# Mutations in an antibody Fv directed at a DUF6514 family protein

The antibody covered a largely helical surface of a DUF6514 family protein from an uncultured Oscillibacter species. Two helical stretches and their connecting loop presented a hydrophobic patch beside a pair of aspartates. None of these binders was made or assayed, and all structures and effects on binding are predictions.

Target sequence: MSGNDAHSSGHTYQYELYQMASAGSSSPYGILGRERLGGAWATVAVIAAFSDNREAVMRLAEKCTDLQLSPGQLLDVVSDFIAQESMDAPSRRKRGTQ

Starting Fv: VH: EVQLQQSGAELVKPGASVKLSCKASGYTFKNSIIHWVKQRPGRGLEWIGRIYPGFGLTKYNEKFKSKATLTVDKPSSTAYMQLSSLTSEDSAVYYCAREPLFGDWALDYWGQGTTLTVSS VL: QAVVTQESALTTSPGETVTLTCRSSTGAVTTSNYANWVQEKPDHLFTGLIGGTSNRLPGVPARFSGSLIGNKAALTITGAQTEDEAIYFCALYINRDWVFGGGTKLTVL

Structure prediction before any mutation:
Amino acid sequence: MSGNDAHSSGHTYQYELYQMASAGSSSPYGILGRERLGGAWATVAVIAAFSDNREAVMRLAEKCTDLQLSPGQLLDVVSDFIAQESMDAPSRRKRGTQ
Amino acid sequence: EVQLQQSGAELVKPGASVKLSCKASGYTFKNSIIHWVKQRPGRGLEWIGRIYPGFGLTKYNEKFKSKATLTVDKPSSTAYMQLSSLTSEDSAVYYCAREPLFGDWALDYWGQGTTLTVSS
Amino acid sequence: QAVVTQESALTTSPGETVTLTCRSSTGAVTTSNYANWVQEKPDHLFTGLIGGTSNRLPGVPARFSGSLIGNKAALTITGAQTEDEAIYFCALYINRDWVFGGGTKLTVL
């Protein structure tokens, strides 16, 4: 489902998966947050390259949108997500970048 | 009106575990963060940790990481804290407090507290 | 191991202005510490007053205000009342944890 027009019609904030064009990162997926300002969307938060799990990051972004998470709290939510993701995947090495 | 109703006082023996509850009403439970706080006389307040009902995420004060486990039951709008391997140092009043997910980083509503006494 | 320090006790009179302070061992208090002020009245009755440094919470009387003063968070009660006699805790957000001060016992005589 697109988060730009129909999904965001009653929302103040929208979050989506973010990936820089760089092909070299082992954890390429992040989250980008936007705020509705005067009928337009402005980027107000970016947390780049924190996960290698595209689907988990997409689900997290959808939750942030559905819950209307304040952009100022995004870093804490992402940090807590990273910590919990490491515990839920015991065969995976704990990532050193957060 | 927002209310956090905590479970009643507990008297338990050392080495046991206890599960304290905090039932929220008057707001949408998943749109909040629930914090847990310990109060002992002369020791002030200690932050134990937080849980996000909408995300299913937790964060603990490192001091409490091996002592406390935070969970929620979304259908009943209830947060829980389990304390394990109890000692006399765990005797305290424990509070839950709400932070709105969209608020100004505010611990706005507090439960009435649950007194835990650990005695042999 | 951050320590948050408050005055242990302050005495004021009805109608006076009193300011409580909240200092961090890690450095100057800023808006990124999201200072909170919480009132404890007898029988463990806790009420949030201020969040995010200066935002008065709903239902809190206008005489309560939060600010940053000289590297500290501050709670100012303008025109103190006898029912303001209570213990006031500050909490600062430090390294993604909330850290509470020891509380200030305010006496209104």
């Amino acid at each position: 489902m697109s988060g730009n027009d129909a999904h965001s019609s009653g929302h103040t904030y929208q979050y989506e998966l973010y990936q820089m064009a760089s092909a070299g990162s082992s954890s390429p997926y992040g989250i980008l947050g936007r705020e509705r300002l005067g009928g337009a969307w402005a980027t107000v938060a970016v947390i780049a390259a924190f996960s290698d799990n595209r689907e988990a990051v997409m689900r997290l972004a959808e939750k942030c949108t559905d819950l209307q998470l304040s952009p100022g709290q995004l870093l804490d939510v992402v940090s807590d997500f990273i910590a919990q993701e490491s515990m839920d995947a015991p065969s995976r090495r704990k990532r050193g970048t957060q | 009106e927002v209310q956090l109703q905590q479970s009643g006082a507990e008297l338990v023996k050392p080495g046991a575990s206890v599960k304290l509850s905090c039932k929220a009403s008057g707001y949408t439970f998943k749109n909040s963060i629930i914090h847990w706080v310990k109060q002992r006389p002369g020791r002030g307040l200690e932050w134990i940790g937080r849980i996000y009902p909408g995300f299913g995420l937790t964060k603990y004060n490192e001091k409490f990481k091996s002592k406390a486990t935070l969970t929620v039951d979304k259908p009943s709008s209830t947060a829980y804290m389990q304390l394990s391997s109890l000692t006399s140092e765990d005797s305290a009043v424990y509070y839950c407090a709400r932070e709105p997910l969209f608020g100004d980083w505010a611990l706005d509503y507090w439960g009435q507290g649950t007194t835990l006494t650990v005695s042999s | 191991q951050a320590v948050v320090t408050q005055e242990s006790a302050l005495t004021t009179s009805p109608g006076e202005t009193v300011t409580l302070t909240c200092r961090s061992s890690t450095g100057a208090v800023t808006t990124s510490n999201y200072a909170n002020w919480v009132q404890e009245k007898p029988d463990h009755l806790f009420t949030g007053l201020i969040g995010g440094t200066s935002n008065r919470l709903p239902g809190v009387p206008a005489r309560f205000s939060g600010s940053l003063i000289g590297n500290k968070a501050a709670l100012t009660i303008t025109g103190a009342q006898t029912e303001d006699e209570a213990i006031y805790f500050c909490a600062l957000y430090i390294n993604r944890d909330w850290v509470f001060g020891g509380g200030t016992k305010l006496t209104v005589l």

Binder residues carry the prefix HC (heavy chain) or LC (light chain), and unprefixed residues belong to the target. Numbering is sequential along each chain rather than by an antibody scheme.

In the starting model, HC Phe55 lay on the patch formed by Leu60, Lys63, Cys64, Leu67, Leu69 and Val77, flanked by HC Leu57 and HC Leu101. HC Arg50 formed a salt bridge with Asp80, and LC Arg96 paired with both Asp76 and Asp80.

## 1. HC Gly56Asp/Trp105Phe

HC Gly56, in CDR-H2, hydrogen-bonded to Gln84 through its backbone, and HC Trp105, in CDR-H3, rested against Gly72 and Gln73. The mutant came out ahead of the starting design in the prediction and became the running best. Both replacements preserved those contacts, and the aspartate added a salt bridge to Lys63. Either that charge pair or the smaller ring may have helped.

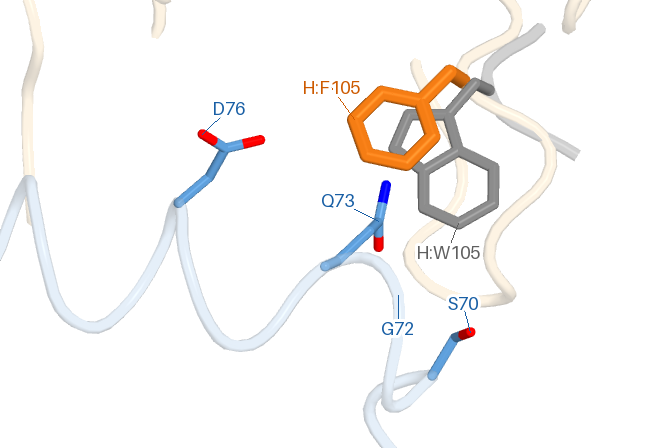
HC Trp105Phe is shown with the old side chain in gray, the new one in orange, and target residues Ser70, Gly72, Gln73 and Asp76 in blue. These views use one predicted model apiece and draw its polar contacts as dashes; some don't hold up in repeat predictions, and the text doesn't count them.

## 2. HC Tyr52Val/Leu57Thr

In CDR-H2, HC Tyr52 hydrogen-bonded to Asp80, while HC Leu57 lay along Asp80, Phe81 and Gln84. The pair ranked about level with the running best and was not kept. Valine made no lasting contact, and the Lys63 salt bridge and backbone bonds to Gln84 disappeared. A new hydrogen bond from the threonine to Asp80 perhaps compensated in part.

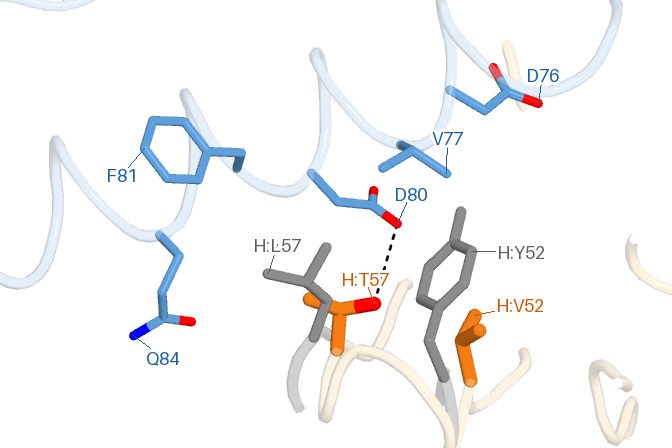
HC Tyr52Val/Leu57Thr is shown with Asp76, Val77, Asp80, Phe81 and Gln84.

## 3. HC Ile33Pro/Lys59Ser

HC Ile33, in CDR-H1, only grazed Gln73, and HC Lys59, in CDR-H2, leaned on Asp80. This mutant scored far below the running best. It could not be placed reliably on the target, so no contacts explained the result. Proline may have distorted its loop, or removing a positive charge near Asp80 may have been costly.

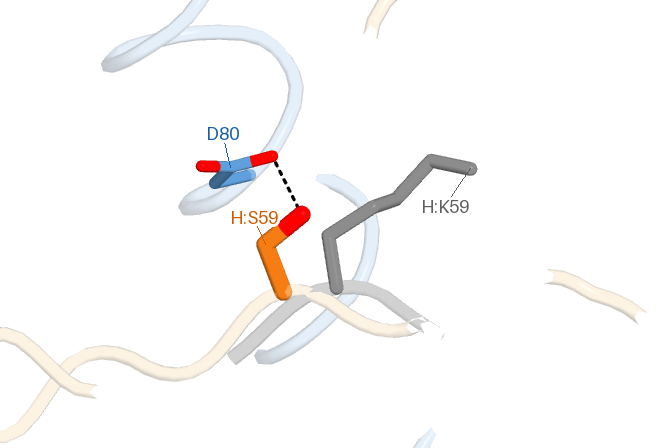
HC Lys59Ser is shown with Asp80.

## 4. HC Arg50Leu/Phe102Lys

HC Arg50, in CDR-H2, was salt-bridged to Asp80, whereas HC Phe102, in CDR-H3, brushed Ser70 and Gln73. Replacing both gave a design that ranked far worse. The leucine had no stable partner, and the lysine settled against Gln68. Loss of the salt bridge seemed the likelier cause, although the mutations were not separated.

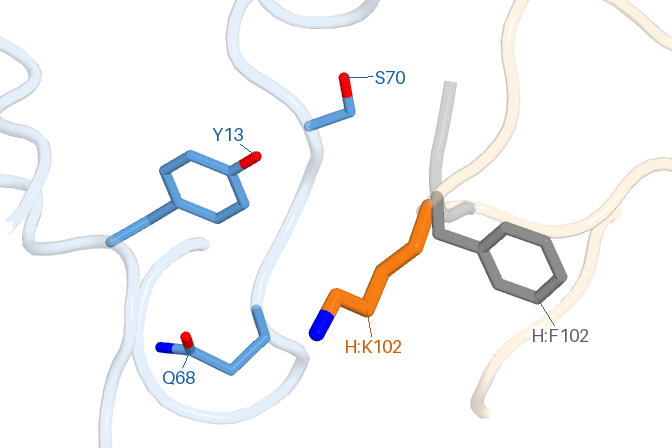
HC Phe102Lys appears with Tyr13, Gln68 and Ser70.

## 5. HC Thr58Tyr/Glu99Ile

The backbone of HC Thr58, in CDR-H2, bonded to Gln84, and HC Glu99, in CDR-H3, hydrogen-bonded to Gln73. The mutant ranked better and was carried forward. Tyrosine kept the backbone bond and added packing against Gln84. Isoleucine hardly reached Gln73, but the backbones of HC Pro100 and HC Leu101 now bonded to it, and HC Leu57 met Val77. Together these gains plausibly outweighed the loss of the salt bridge between HC Asp56 and Lys63.

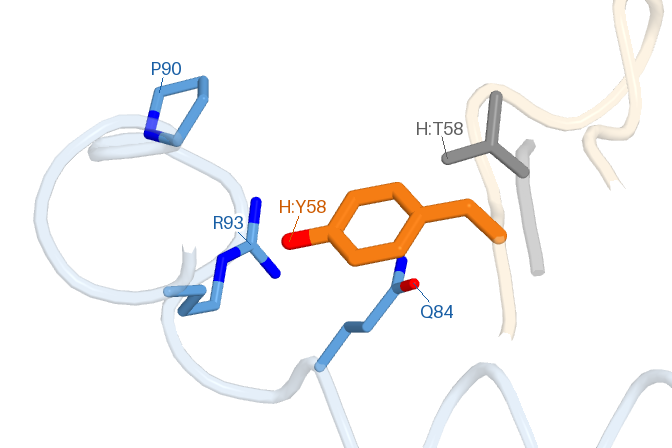
HC Thr58Tyr is drawn with Gln84, Pro90 and Arg93.

## 6. HC Tyr52Asp/Phe55Tyr

HC Tyr52 packed against and hydrogen-bonded to Asp80, and HC Phe55, also in CDR-H2, occupied the hydrophobic patch. The prediction put this mutant far behind. The antibody adopted another pose, with HC Tyr55 against Gln84 and HC Asp52 near the like-charged Asp80. The patch may have tolerated a polar hydroxyl poorly, though charge repulsion could also have contributed.

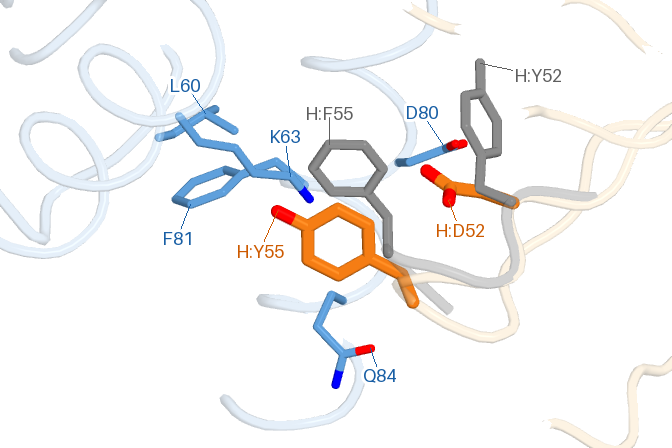
HC Tyr52Asp/Phe55Tyr is shown with Leu60, Lys63, Asp80, Phe81 and Gln84, the old binder overlaid on the new pose.

## 7. HC Tyr58His/LC Tyr93Thr

HC Tyr58 engaged Gln84 through packing and a backbone bond, and LC Tyr93, in CDR-L3, touched and hydrogen-bonded to Asp76. The ranking hardly moved, and the running best stood. Histidine kept the backbone bond and offered Gln84 a further hydrogen bond. Threonine lost hold of Asp76, but HC Arg50 gained a salt bridge there, which may have made up the difference.

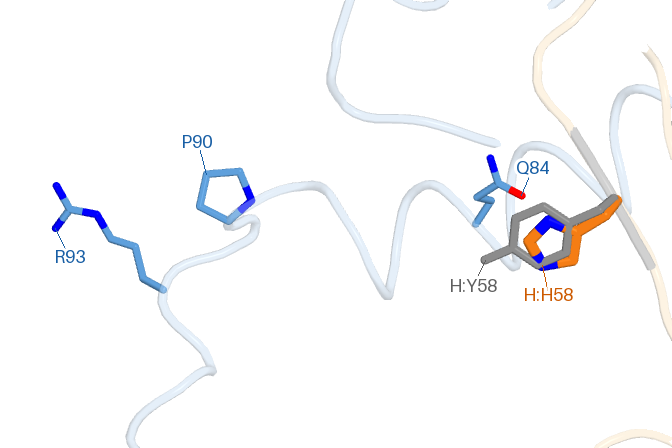
HC Tyr58His appears with Gln84, Pro90 and Arg93.

## 8. HC Arg50Ser/Tyr58Phe

These mutations replaced the arginine paired with Asp80 and the tyrosine lying against Gln84. The result scored far below the running best. Serine made no persistent contact, phenylalanine only skimmed Gln84, and LC Arg96 also lost its salt bridge to Asp80. As in mutant 4, withdrawing positive charge from Asp80 was the probable cost.

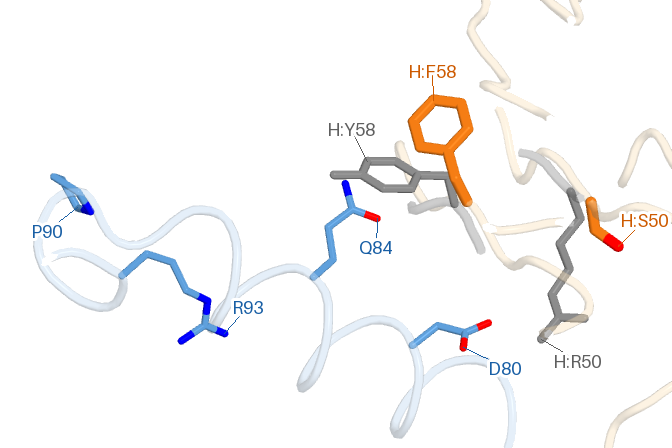
HC Arg50Ser/Tyr58Phe is drawn with Asp80, Gln84, Pro90 and Arg93.

## 9. HC Pro100Met/Gly103Asn

Both CDR-H3 residues bonded through their backbones, HC Pro100 to Gln73 and HC Gly103 to Ser70 and Gln73. The mutant came out roughly even and was set aside. The bonds to Gln73 survived, although the one to Ser70 did not. Reliance on the main chain probably let these positions accept quite different side chains.

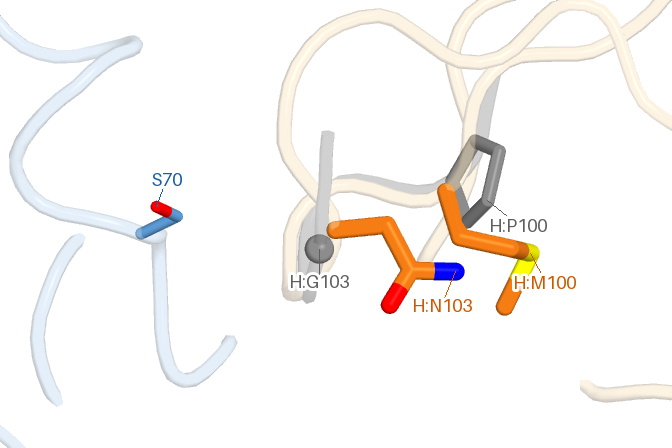
HC Pro100Met/Gly103Asn is shown with Ser70.

## 10. HC Arg50Ser/LC Tyr93Thr

HC Arg50 held Asp80 by a salt bridge, and LC Tyr93 held Asp76 by a hydrogen bond and packing. This combination ranked far worse. Neither new residue engaged the target steadily. The same LC mutation had been tolerated in mutant 7, where HC Arg50 reached over to Asp76, so removal of the arginine was again the main suspect.

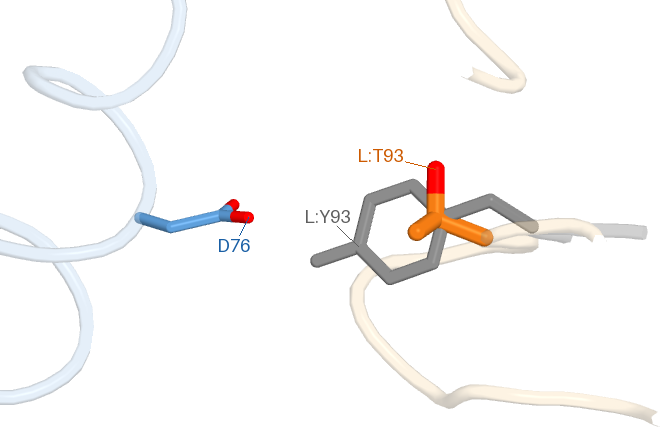
LC Tyr93Thr is shown with Asp76.

## 11. HC Gly54Tyr/Tyr58Glu

HC Gly54, in CDR-H2, made marginal contact with Lys63 and Leu67, and HC Tyr58 lay against Gln84. The mutant came out behind in the prediction. The new tyrosine packed against Lys63 and Leu67 and hydrogen-bonded to Asp66, which also gained a salt bridge from HC Lys30. However, the glutamate scarcely met Gln84, HC Leu57 left Val77, and HC Phe102 lost a contact with Tyr13. The added contacts apparently did not repay these losses.

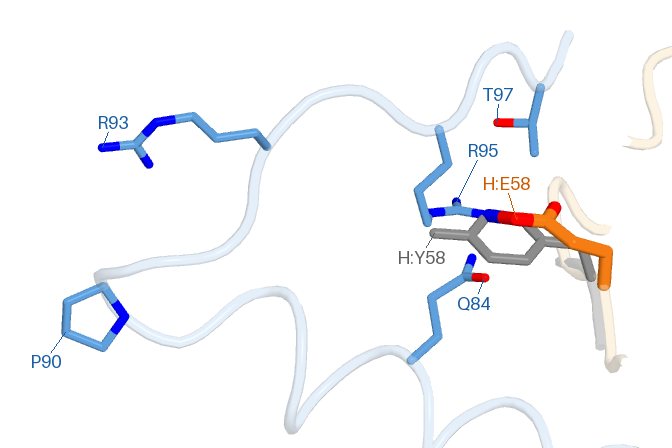
HC Tyr58Glu appears with Gln84, Pro90, Arg93, Arg95 and Thr97.

## 12. HC Ile99Leu/Phe102Tyr

HC Ile99 lay just within reach of Gln73, and HC Phe102 by now rested on Tyr13 and Gln68. The mutant scored on a par with the running best, which was retained. Leucine behaved like isoleucine, while tyrosine only brushed Ser70 and Gln73, and HC Gly103 lost its bond to Gln73. The packing of HC Phe102 therefore appeared dispensable.

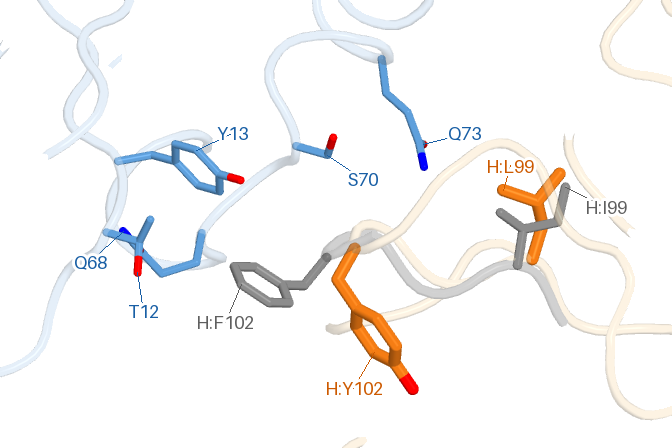
HC Ile99Leu/Phe102Tyr is drawn with Thr12, Tyr13, Gln68, Ser70 and Gln73.

## 13. HC Tyr58Thr/Leu101Ile

HC Tyr58, against Gln84, reverted to threonine. HC Leu101, in CDR-H3, had covered Leu67 and Leu69 while its backbone bonded to Ser70 and Gln73. The pair ranked worse. Threonine hydrogen-bonded to Gln84 and the Lys63 salt bridge returned, but isoleucine lost Leu69 and the bond to Gln73. Branching next to the backbone may have fitted this loop poorly, although the reversion could share the blame.

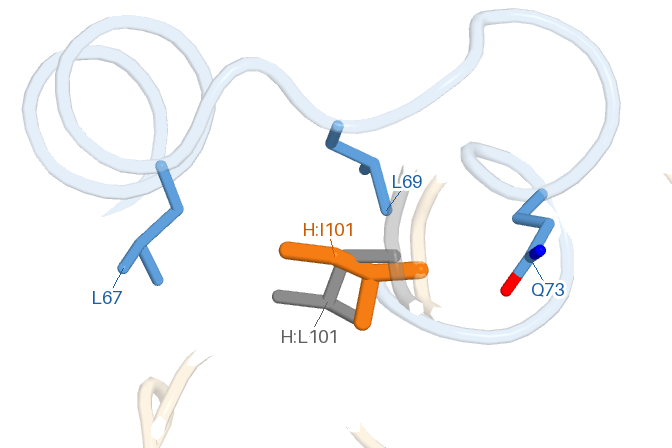
HC Leu101Ile is shown with Leu67, Leu69 and Gln73.

## 14. HC Tyr52Glu/LC Tyr93Lys

Each tyrosine touched and hydrogen-bonded to an aspartate, HC Tyr52 to Asp80 and LC Tyr93 to Asp76. The mutant scored above the running best and replaced it. LC Lys93 formed a salt bridge with Asp76, and HC Arg50 now bridged both aspartates. HC Glu52 sat near the like-charged Asp80, offering no obvious benefit, and HC Tyr58 lost its backbone bond to Gln84. The added charge pairing at Asp76 plausibly outweighed these drawbacks.

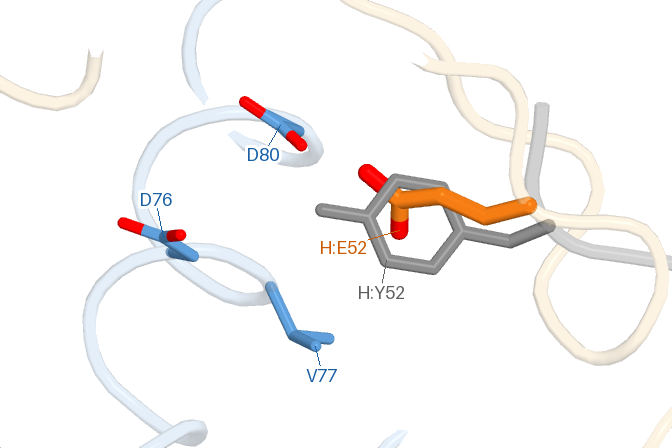
HC Tyr52Glu appears with Asp76, Val77 and Asp80.

## 15. HC Asp56Gly/LC Arg96Gly

In the new running best, HC Asp56 only grazed Lys63 and Gln84, and LC Arg96, in CDR-L3, lay on Leu75 and Ser79. Removing both side chains left the ranking essentially unchanged, and the mutations were not adopted. HC Gly56 made a backbone bond to Gln84, and LC Gly96 faintly contacted Asp76. Neither old residue still held a salt bridge, which probably made them expendable.

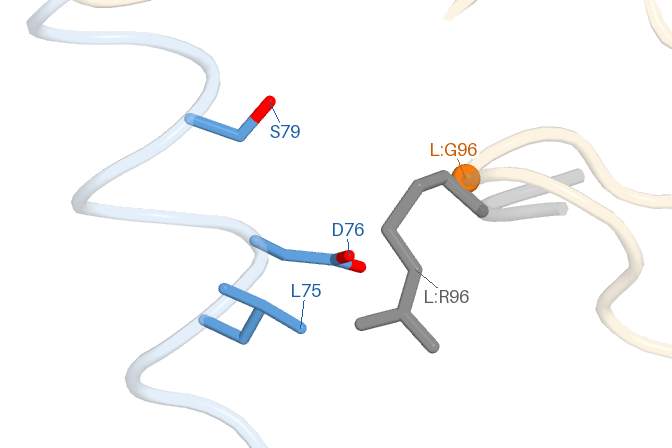
LC Arg96Gly is drawn with Leu75, Asp76 and Ser79.

## 16. HC Arg50Tyr/Asp56Tyr

HC Arg50 paired with Asp76 and Asp80, while HC Asp56 sat at the fringe near Lys63 and Gln84. This mutant fell behind in the prediction. The pose changed, with HC Tyr50 against Leu67 and bonded to the backbone of Asp66, and HC Tyr56 without a regular partner. Losing the positive charge likely released the antibody from its position over the aspartates.

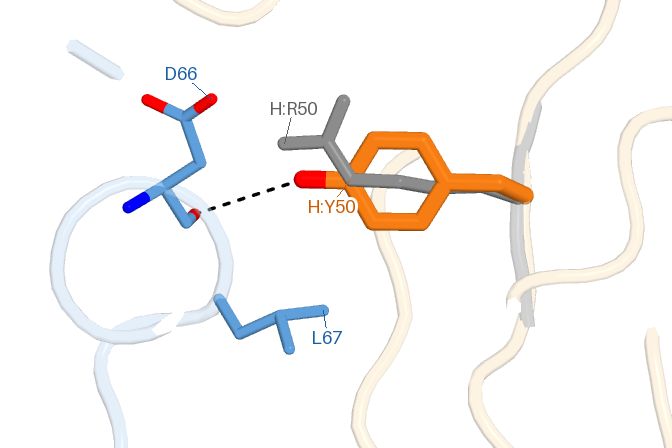
HC Arg50Tyr is shown with Asp66 and Leu67, the old binder overlaid on the new pose.

## 17. HC Arg50Lys/Tyr58Asn

HC Arg50 bridged the two aspartates, and HC Tyr58 packed against Gln84. The mutant ranked about the same, leaving the running best in place. Lysine preserved both salt bridges, whereas asparagine only skimmed Asp80. Positive charge, rather than arginine specifically, thus seemed to be the requirement at HC position 50.

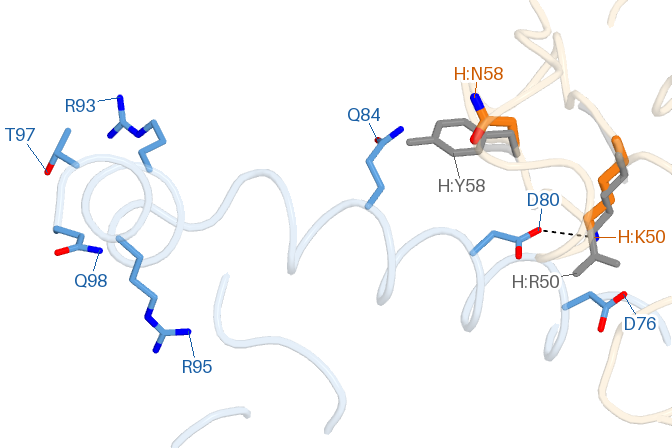
HC Arg50Lys/Tyr58Asn appears with target residues including Asp76, Asp80, Gln84 and Arg93.

## The final design and the target's preferences

Mutant 14 was the best design overall, carrying HC Tyr52Glu/Gly56Asp/Thr58Tyr/Glu99Ile/Trp105Phe and LC Tyr93Lys. It ranked far better than the starting Fv, and its interface was predicted with confidence.

Final Fv: VH: EVQLQQSGAELVKPGASVKLSCKASGYTFKNSIIHWVKQRPGRGLEWIGRIEPGFDLYKYNEKFKSKATLTVDKPSSTAYMQLSSLTSEDSAVYYCARIPLFGDFALDYWGQGTTLTVSS VL: QAVVTQESALTTSPGETVTLTCRSSTGAVTTSNYANWVQEKPDHLFTGLIGGTSNRLPGVPARFSGSLIGNKAALTITGAQTEDEAIYFCALKINRDWVFGGGTKLTVL

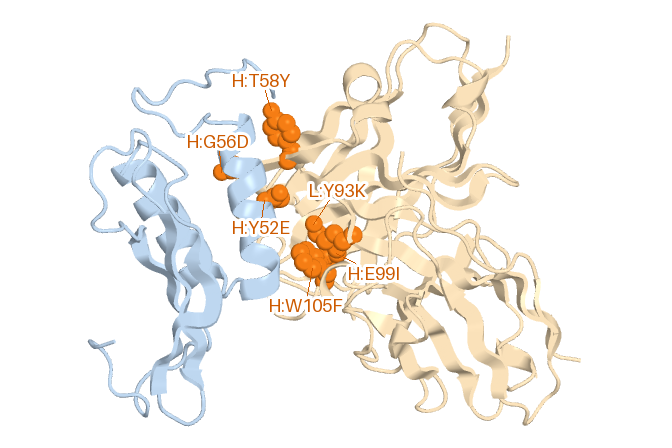
The whole final complex is shown with the target in pale blue, the binder in pale orange and the side chains that differ from the start as orange spheres.

Because mutations came in pairs, individual roles remained inferences. The predictions most consistently favored positive charge facing Asp76 and Asp80, supplied by arginine or lysine at HC position 50 and probably reinforced by LC Lys93. They also favored nonpolar cover for the hydrophobic patch, from HC Phe55 and HC Leu101, along with CDR-H3 backbone hydrogen bonds to Ser70 and Gln73. HC Leu57, HC Tyr58 and HC Phe105 added packing around this core, though the first two could be exchanged in some pairings. HC positions 52, 56, 99, 100, 102 and 103 and LC position 96 also accepted some variation.

The clearest change to avoid was an uncharged residue at HC position 50, since every such mutant ranked worse or far worse. The predictions also disfavored the pairs containing HC Phe55Tyr, HC Leu101Ile, HC Ile33Pro/Lys59Ser or HC Gly54Tyr/Tyr58Glu. Extra contacts at the rim did not by themselves ensure better predicted binding.